The target is Plasmid maintenance system killer, from Alphaproteobacteria.

Target sequence: MREFQSFDRQGWKRLEILDAAMSLADLAGLPSNRLEALKGDRAGQYSVRINQQWRICFEWAASARGPSHVEIVDYH

Starting antibody Fv, with VH and VL each numbered sequentially: VH: QVQLVQSGAELKKPGSSVKVSCKASGYTSIIIDINWVKQAPGQGLEWIGRIVIDLDITHYNQDFKDKATLTVDKSTNTAYMELSSLRSEDTAVYYCARSGADGKYDWGQGTLVTVSS VL: DIQMTQSPSTLSASVGDRVTITCKASENIEDYLSWYQQKPGKAPKLLIYGASTLETGVPSRFSGSGSGTDFTLTISSLQPDDFATYYCGQGYDEPLTFGQGTKVEVK

The two are predicted to dock like this:
């Protein structure tokens, strides 16, 4: 129960940060986001950290005002 | 194998400048986040700023904004820190440190910069 | 700015003692806390990251605990190699900040 509630709070916090960002630079400016450019099957995507297990994956087109195709992914 | 290798020690006169390099190797991530840290003799650790090599993002501690300039050569994955208008209080060991996705920081070996008349 | 306050500043201990060092953050930094060991003339050596994860090659007598604002580094049985200065550092937000250090010295 507590672990599930902790994930929900941390996940919502990162989603709010992602939603408020105006650029990848804004995301990179917060070190706790641990912004990463993904490779392989997710090439062209980025991620920000929720916790040890979960990340938020998304796309950000060069002229886009915000992220798209937002997905919560197990970090493995 | 992640590795950060810094340039060698520097002896400088007041009023001059110095450019310290930090070459990153062994990284699999495209985004390389390099931080710079000052440690004056007998003192603690003080963050200077950071540069995100792949995104050309540079942020500074306000205390160093007029002292340090951070740059990068993406082709060699080498970060640089230039210190300008050197004074005796700039004598310190300067470290580069990289943060990874796991929250772990890898540190360079340090570069001693000595400012002496 | 997130202030990191370590205690104590200096600690005298004997081999075999249990040593506890605390680090308090002025704001919630979740688990973005690292512990470092530093000996004179050397770069800081990472011991613990993510508040509680032991770095590869670090002896198991070192452990870290805490989250949010209150963090602890524990050395369960102090060894001669452990006399050093210890720093905590937060990687949550800019400016990145460190505790002032704790010197662990022989009693």
């Amino acid at each position: 129960m507590r672990e599930f509630q902790s994930f929900d709070r941390q996940g919502w916090k990162r989603l709010e940060i992602l939603d408020a960002a105006m650029s990848l630079a804004d995301l990179a400016g917060l070190p706790s986001n641990r912004l990463e450019a993904l490779k392989g099957d997710r090439a062209g995507q980025y991620s920000v950290r929720i916790n040890q297990q979960w990340r938020i994956c998304f796309e950000w087109a060069a002229s886009a005002r915000g992220p798209s195709h937002v997905e919560i992914v197990d970090y493995h | 194998q992640v590795q950060l290798v810094q340039s060698g020690a520097e002896l400088k006169k007041p009023g001059s400048s110095v450019k310290v390099s930090c070459k990153a190797s062994g990284y699999t991530s495209i985004i390389i986040d390099i931080n710079w840290v000052k440690q004056a003799p007998g003192q603690g650790l003080e963050w200077i700023g950071r540069i995100v090599i792949d995104l050309d993002i540079t942020h500074y501690n306000q205390d160093f904004k007029d002292k340090a300039t951070l740059t990068v050569d993406k082709s060699t994955n080498t970060a640089y820190m230039e210190l300008s208008s050197l004074r005796s209080e700039d004598t310190a060991v300067y470290y580069c440190a990289r943060s990874g996705a796991d929250g772990k920081y890898d540190w360079g070996q340090g570069t001693l910069v000595t400012v002496s008349s | 700015d997130i202030q990191m306050t370590q205690s104590p500043s200096t600690l005298s201990a004997s081999v075999g003692d249990r040593v506890t060092i605390t680090c308090k953050a002025s704001e919630n930094i979740e688990d973005y806390l690292s512990w470092y060991q530093q000996k004179p003339g050397k770069a800081p050596k990472l011991l613990i990251y993510g508040a509680s994860t032991l770095e590869t090659g670090v002896p198991s007598r070192f452990s870290g605990s805490g989250s949010g604002t209150d963090f602890t580094l524990t050395i369960s049985s102090l060894q001669p190699d452990d006399f050093a200065t210890y720093y905590c550092g937060q990687g949550y937000d800019e400016p990145l900040t460190f505790g002032q250090g704790t010197k662990v010295e022989v009693k």

All structures and effects described here come from computation and remain unverified by experiment.

## Mutant 1: VL 94

How would you describe the impact of VL E94F on binding? Negative, most likely. In the template, meaning the best design so far, VL E94 rests against target P31. With phenylalanine there, the model cannot place the antibody reliably. A rigid ring may be too bulky for this spot.

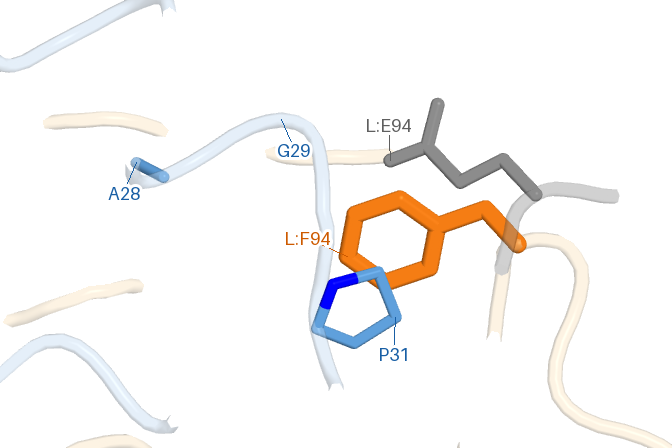
VL E94F near target A28, G29 and P31, with the old side chain gray, the new one orange and target residues blue. These views use one predicted model apiece and draw its polar contacts as dashes; the discussion ignores those that don't recur across predictions.

## Mutant 2: VH 50 and 55

Does VH R50V + VH L55F strengthen binding? No, predicted binding gets much weaker. In the template, VH R50 hydrogen-bonds to the backbone of target A28 and lies against P31, while VH L55 grazes target A28 and L35. The mutant has no dependable docking. Valine cannot replace arginine's hydrogen bond, but neither substitution is tested alone.

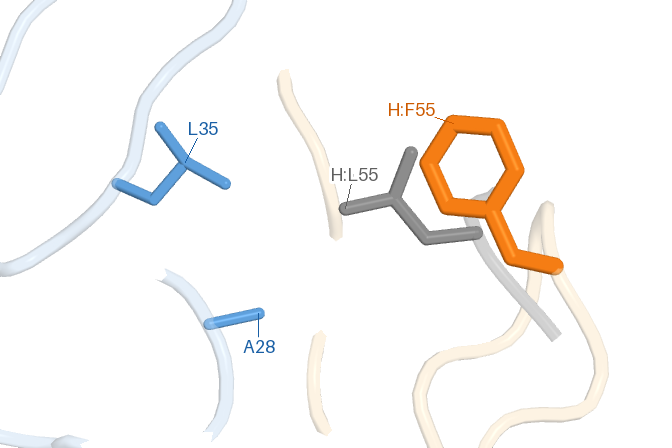
VH L55F near target A28 and L35, with the mutant laid onto the template's pose.

## Mutant 3: VL 96

What happens when the antibody carries VL L96H? Binding probably deteriorates sharply. VL L96 sits against target P31, and the histidine mutant finds no convincing placement. A polar ring plausibly suits proline's hydrocarbon surface less well than leucine does.

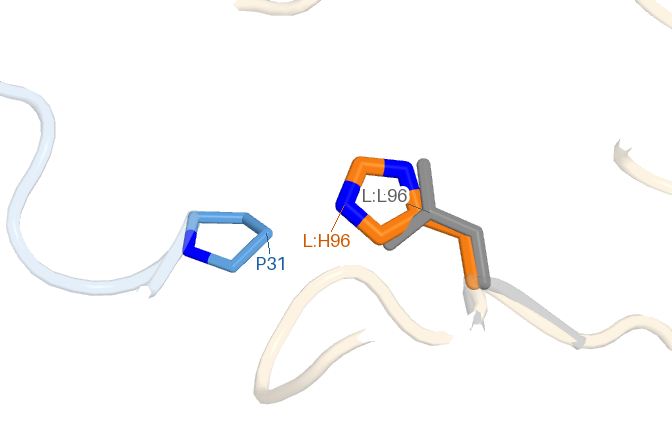
VL L96H beside target P31, overlaid on the template's pose.

## Mutant 4: VH 100

If we introduced VH G100V, should we expect an improvement? No, expect a steep decline. The glycine, in CDR-H3, just brushes target R34, and with valine the complex becomes uncertain. There may be no room for a branched side chain, or the loop may need glycine's flexibility.

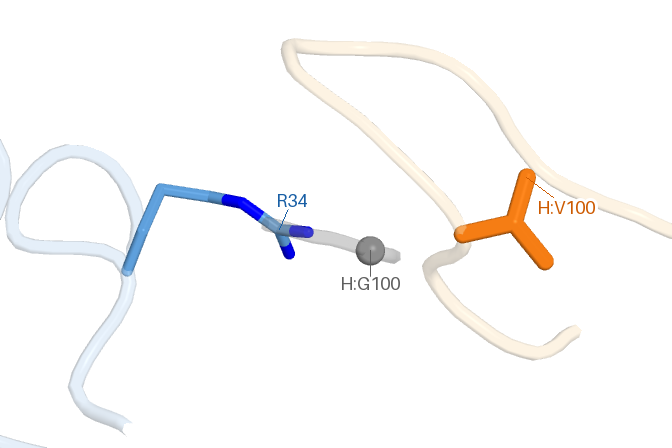
VH G100V beside target R34.

## Mutant 5: VH 28

Up, down, or flat: predicted binding after VH T28Y? Down. Threonine hardly reaches target K39, whereas the tyrosine leans against it and forms a hydrogen bond through its own backbone. These added contacts do not explain the decline.

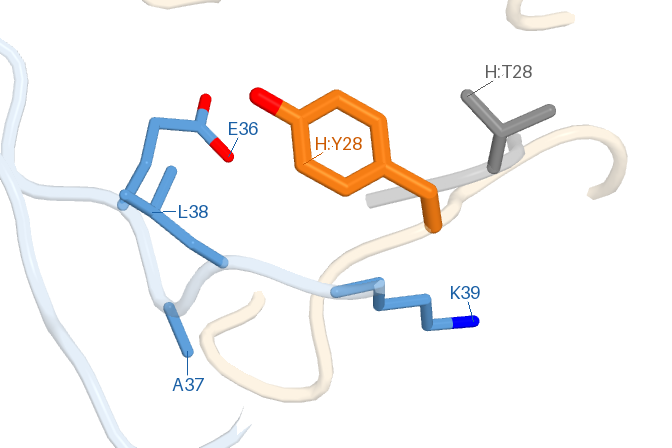
VH T28Y near target E36, A37, L38 and K39.

## Mutant 6: VH 56

How would you describe the impact of VH D56G? Probably negative. Neither residue keeps up any contact with the target, so the cause may be indirect, such as a looser CDR-H2 loop.

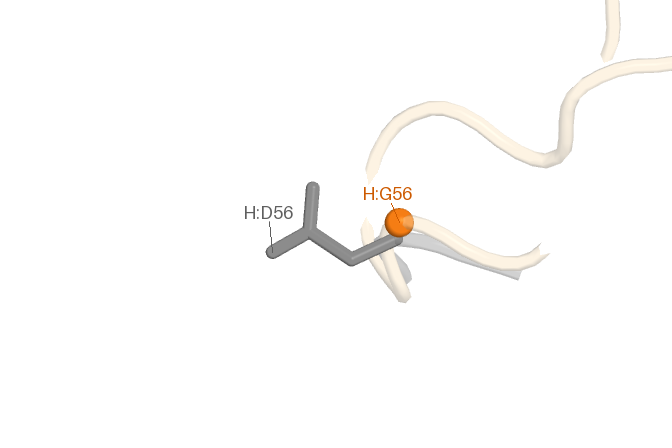
VH D56G, with no target residue close enough to draw.

## Mutant 7: VL 94

Does VL E94L strengthen binding? Yes, according to the prediction. Leucine lies against target P31 just as glutamate did, but offers the proline a nonpolar partner without a charge to bury. It is also smaller and more adaptable than the phenylalanine tried earlier, which may explain their different results. This mutant becomes the template.

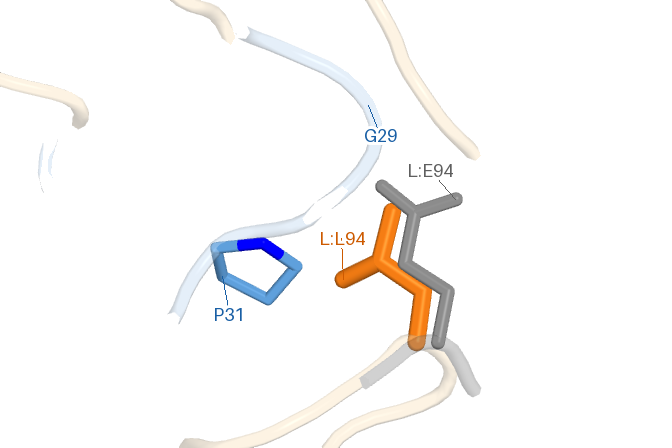
VL E94L near target G29 and P31.

## Mutant 8: VL 30 and 92

What happens to binding with VL E30Y + VL Y92D? It probably deteriorates badly. VL E30 forms salt bridges with target K13 and R14. VL Y92 hydrogen-bonds to target K13, rests on S32 and holds that serine through backbone hydrogen bonds. The mutant cannot be docked with confidence. Losing the salt bridges, the aromatic ring or both could be responsible.

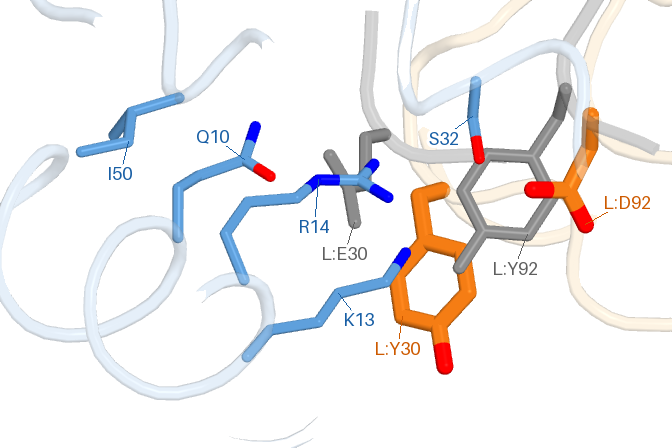
VL E30Y and VL Y92D near target Q10, K13, R14, S32 and I50.

## Mutant 9: VH 31, VL 31 and 32

If we introduced VH I31E + VL D31W + VL Y32Q, should we expect better binding? No, expect a decline. VH I31 covers target L35, E36, A37 and Y46, a partly nonpolar patch that glutamate fails to hold. VL W31 exchanges a salt bridge with target R49 for packing against N51 and Q52. VL Q32 keeps contact with target S32 and hydrogen-bonds to R34, but lacks tyrosine's bonds to R14 and R49. Any of these losses could matter.

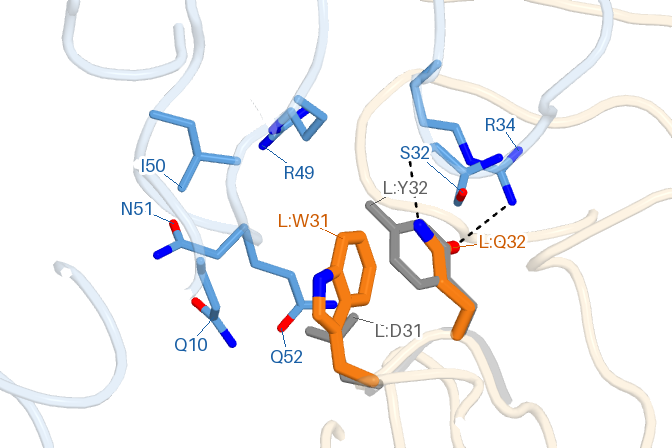
VL D31W and VL Y32Q near target S32, R34, R49, N51 and Q52.

## Mutant 10: VH 103

Up, down, or flat: expected binding after VH G103P? Up. Glycine only skims target R34, while proline settles against target R49. VH S99 and the backbone of VH G100 also gain hydrogen bonds to target R34, although VL Y32 loses its bond to R14. Proline may stiffen CDR-H3 in a shape that suits R34. The substitution joins the template.

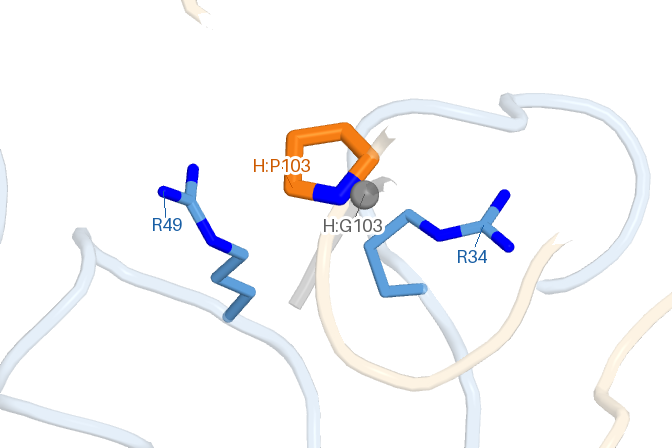
VH G103P near target R34 and R49.

## Mutant 11: VH 55 and VL 93

How would you describe the impact of VH L55F + VL D93A? Positive, most likely. Where leucine made only glancing contacts, VH F55 nestles against target L24, L35, A37 and Y46, a hydrophobic patch suited to a broad ring. VL A93 touches target L30 more lightly than aspartate did, but removes a charge from beside it. The credit cannot be divided, and both substitutions are kept. In hindsight, VH R50V looks the likelier cause of the decline in mutant 2, though the templates differ.

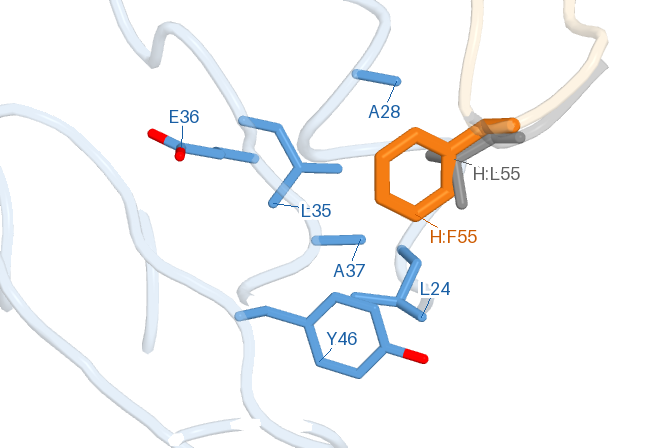
VH L55F near target L24, A28, L35, E36, A37 and Y46.

## Mutant 12: VH 30 and 102, VL 92

Does VH I30N + VH D102T + VL Y92W strengthen binding? Yes, modelled binding gets stronger. VH N30 hydrogen-bonds to target E36, a charged residue that isoleucine merely touched. VH T102 gives up aspartate's faint contacts with target R34 and Q52.

VL W92 loses tyrosine's hydrogen bond to target K13 but keeps the backbone bonds to S32, and its larger ring spreads over K13, R14 and I17. Nearby, VL Y32 regains its bond to target R14 as VL E30 loses its salt bridge there. The gain belongs to the set, and all three enter the template.

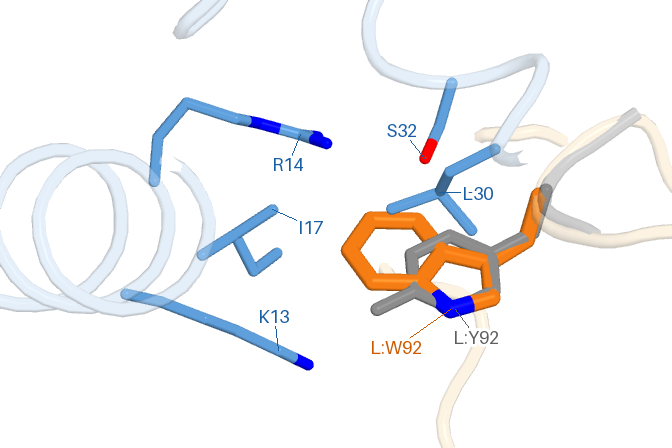
VL Y92W near target K13, R14, I17, L30 and S32.

## Mutant 13: VH 33 and 55, VL 32

What happens with VH D33E + VH F55I + VL Y32L? Binding probably falls a long way. VH E33 preserves aspartate's salt bridge to target R34. VH I55, however, meets only target A28, leaving the patch of L35, E36, A37 and Y46 that phenylalanine covered. VL L32 still touches target S32 but cannot make tyrosine's hydrogen bonds to R14, R49 and the S32 backbone. Removing both rings plausibly weakens separate parts of the interface at once.

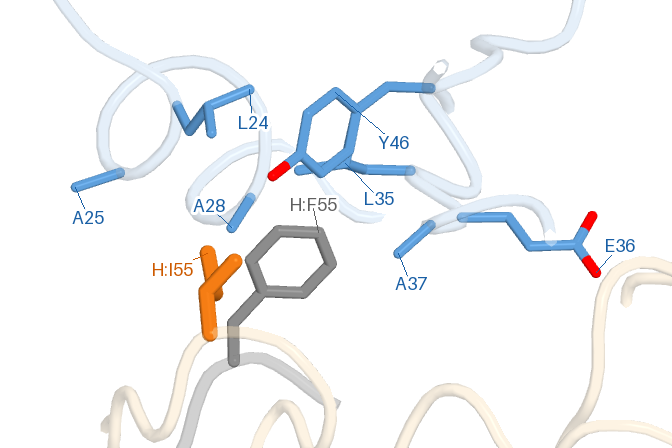
VH F55I near target A28, L35, E36, A37 and Y46.

## Mutant 14: VH 55 and 101, VL 94

If we introduced VH F55V + VH A101T + VL L94K, should we expect an improvement? No, expect a large decline. VH V55 loses hold of the patch around target L35, and VL K94 no longer rests on target P31. VH T101, like alanine, stays at the fringe of target R34 and E36. The antibody also sits differently on the target, perhaps because both hydrophobic anchors are gone.

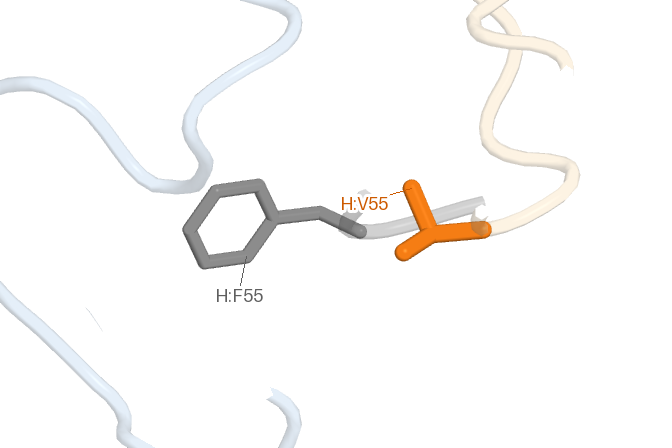
VH F55V with the template laid onto the mutant's pose, and no target residue close enough to draw.

## Mutant 15: VH 55

Up, down, or flat: predicted binding after VH F55R? Far down. Phenylalanine's fit against target L35, E36, A37 and Y46 gives way to a complex the model cannot resolve. Although E36 is acidic, the patch seems to favor a nonpolar ring over a positive charge.

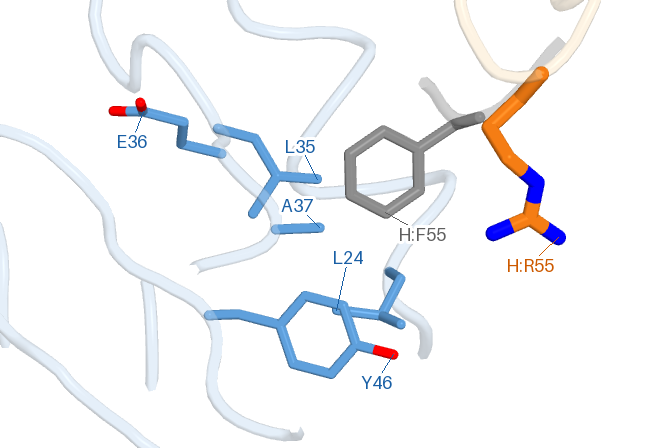
VH F55R near target L24, L35, E36, A37 and Y46, superimposed on the template's pose.

## Mutant 16: VH 99

How would you describe the impact of VH S99D? Strongly negative, most likely. Serine hydrogen-bonds to target R34 through both side chain and backbone. Aspartate makes a salt bridge instead, but VH D33 loses its own to the same arginine. The new acid may simply compete with an existing partner and disturb the arrangement around R34.

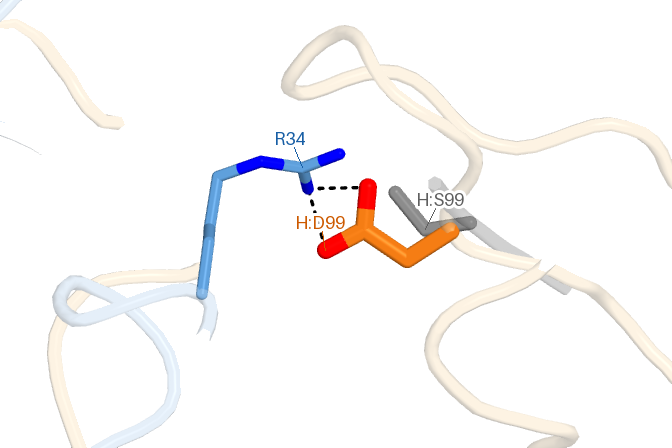
VH S99D beside target R34.

## Mutant 17: VH 55

Does VH F55I strengthen binding? No, it is predicted to weaken it. Isoleucine retains contact with target L35 and Y46 but not E36 or A37, so hydrophobicity without the ring's breadth appears insufficient. The decline is milder than in mutant 13, suggesting that VH D33E, VL Y32L or both added to that loss.

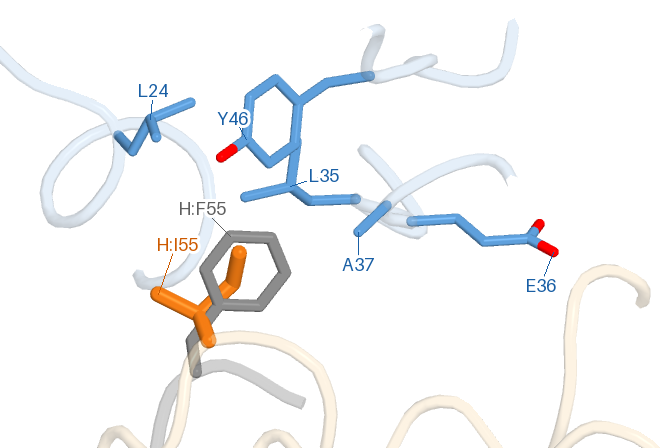
VH F55I near target L24, L35, E36, A37 and Y46.

## What the target wants

The best design is mutant 12, with a confidently modelled interface and much better predicted binding than the start. It carries VH I30N + L55F + D102T + G103P and VL Y92W + D93A + E94L.

Its sequence: VH: QVQLVQSGAELKKPGSSVKVSCKASGYTSNIIDINWVKQAPGQGLEWIGRIVIDFDITHYNQDFKDKATLTVDKSTNTAYMELSSLRSEDTAVYYCARSGATPKYDWGQGTLVTVSS VL: DIQMTQSPSTLSASVGDRVTITCKASENIEDYLSWYQQKPGKAPKLLIYGASTLETGVPSRFSGSGSGTDFTLTISSLQPDDFATYYCGQGWALPLTFGQGTKVEVK

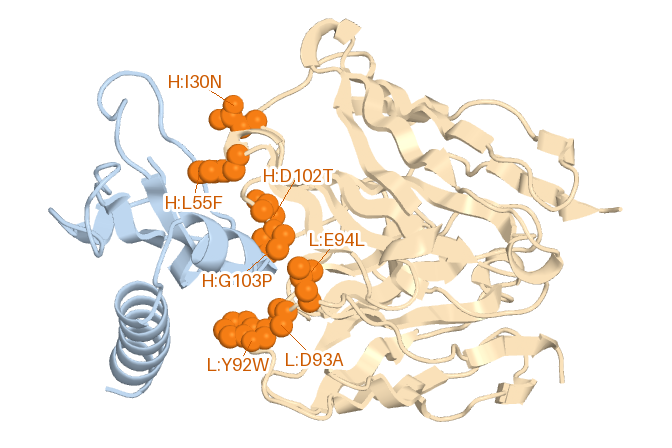
The final complex, with the target pale blue, the antibody pale orange and side chains that differ from the start as orange spheres.

The predictions favor a broad aromatic ring at VH 55, against target L35, A37 and Y46, and leucines at VL 94 and 96, against target P31. Around target R34, they favor an acid at VH 33, serine at VH 99 and glycine at VH 100, with proline at VH 103 reaching target R49.

Other preferences rest on combined substitutions and are less certain. These are tryptophan at VL 92 over target K13, R14, I17 and S32, tyrosine at VL 32 for target R14 and R49, arginine at VH 50 for the target A28 backbone, glutamate at VL 30 for target K13, and asparagine at VH 30 for target E36.

The predictions argue against smaller or charged residues at VH 55, rings or charges facing target P31 from VL 94 or 96, added bulk at VH 100, and another acid at VH 99, where target R34 already has a partner.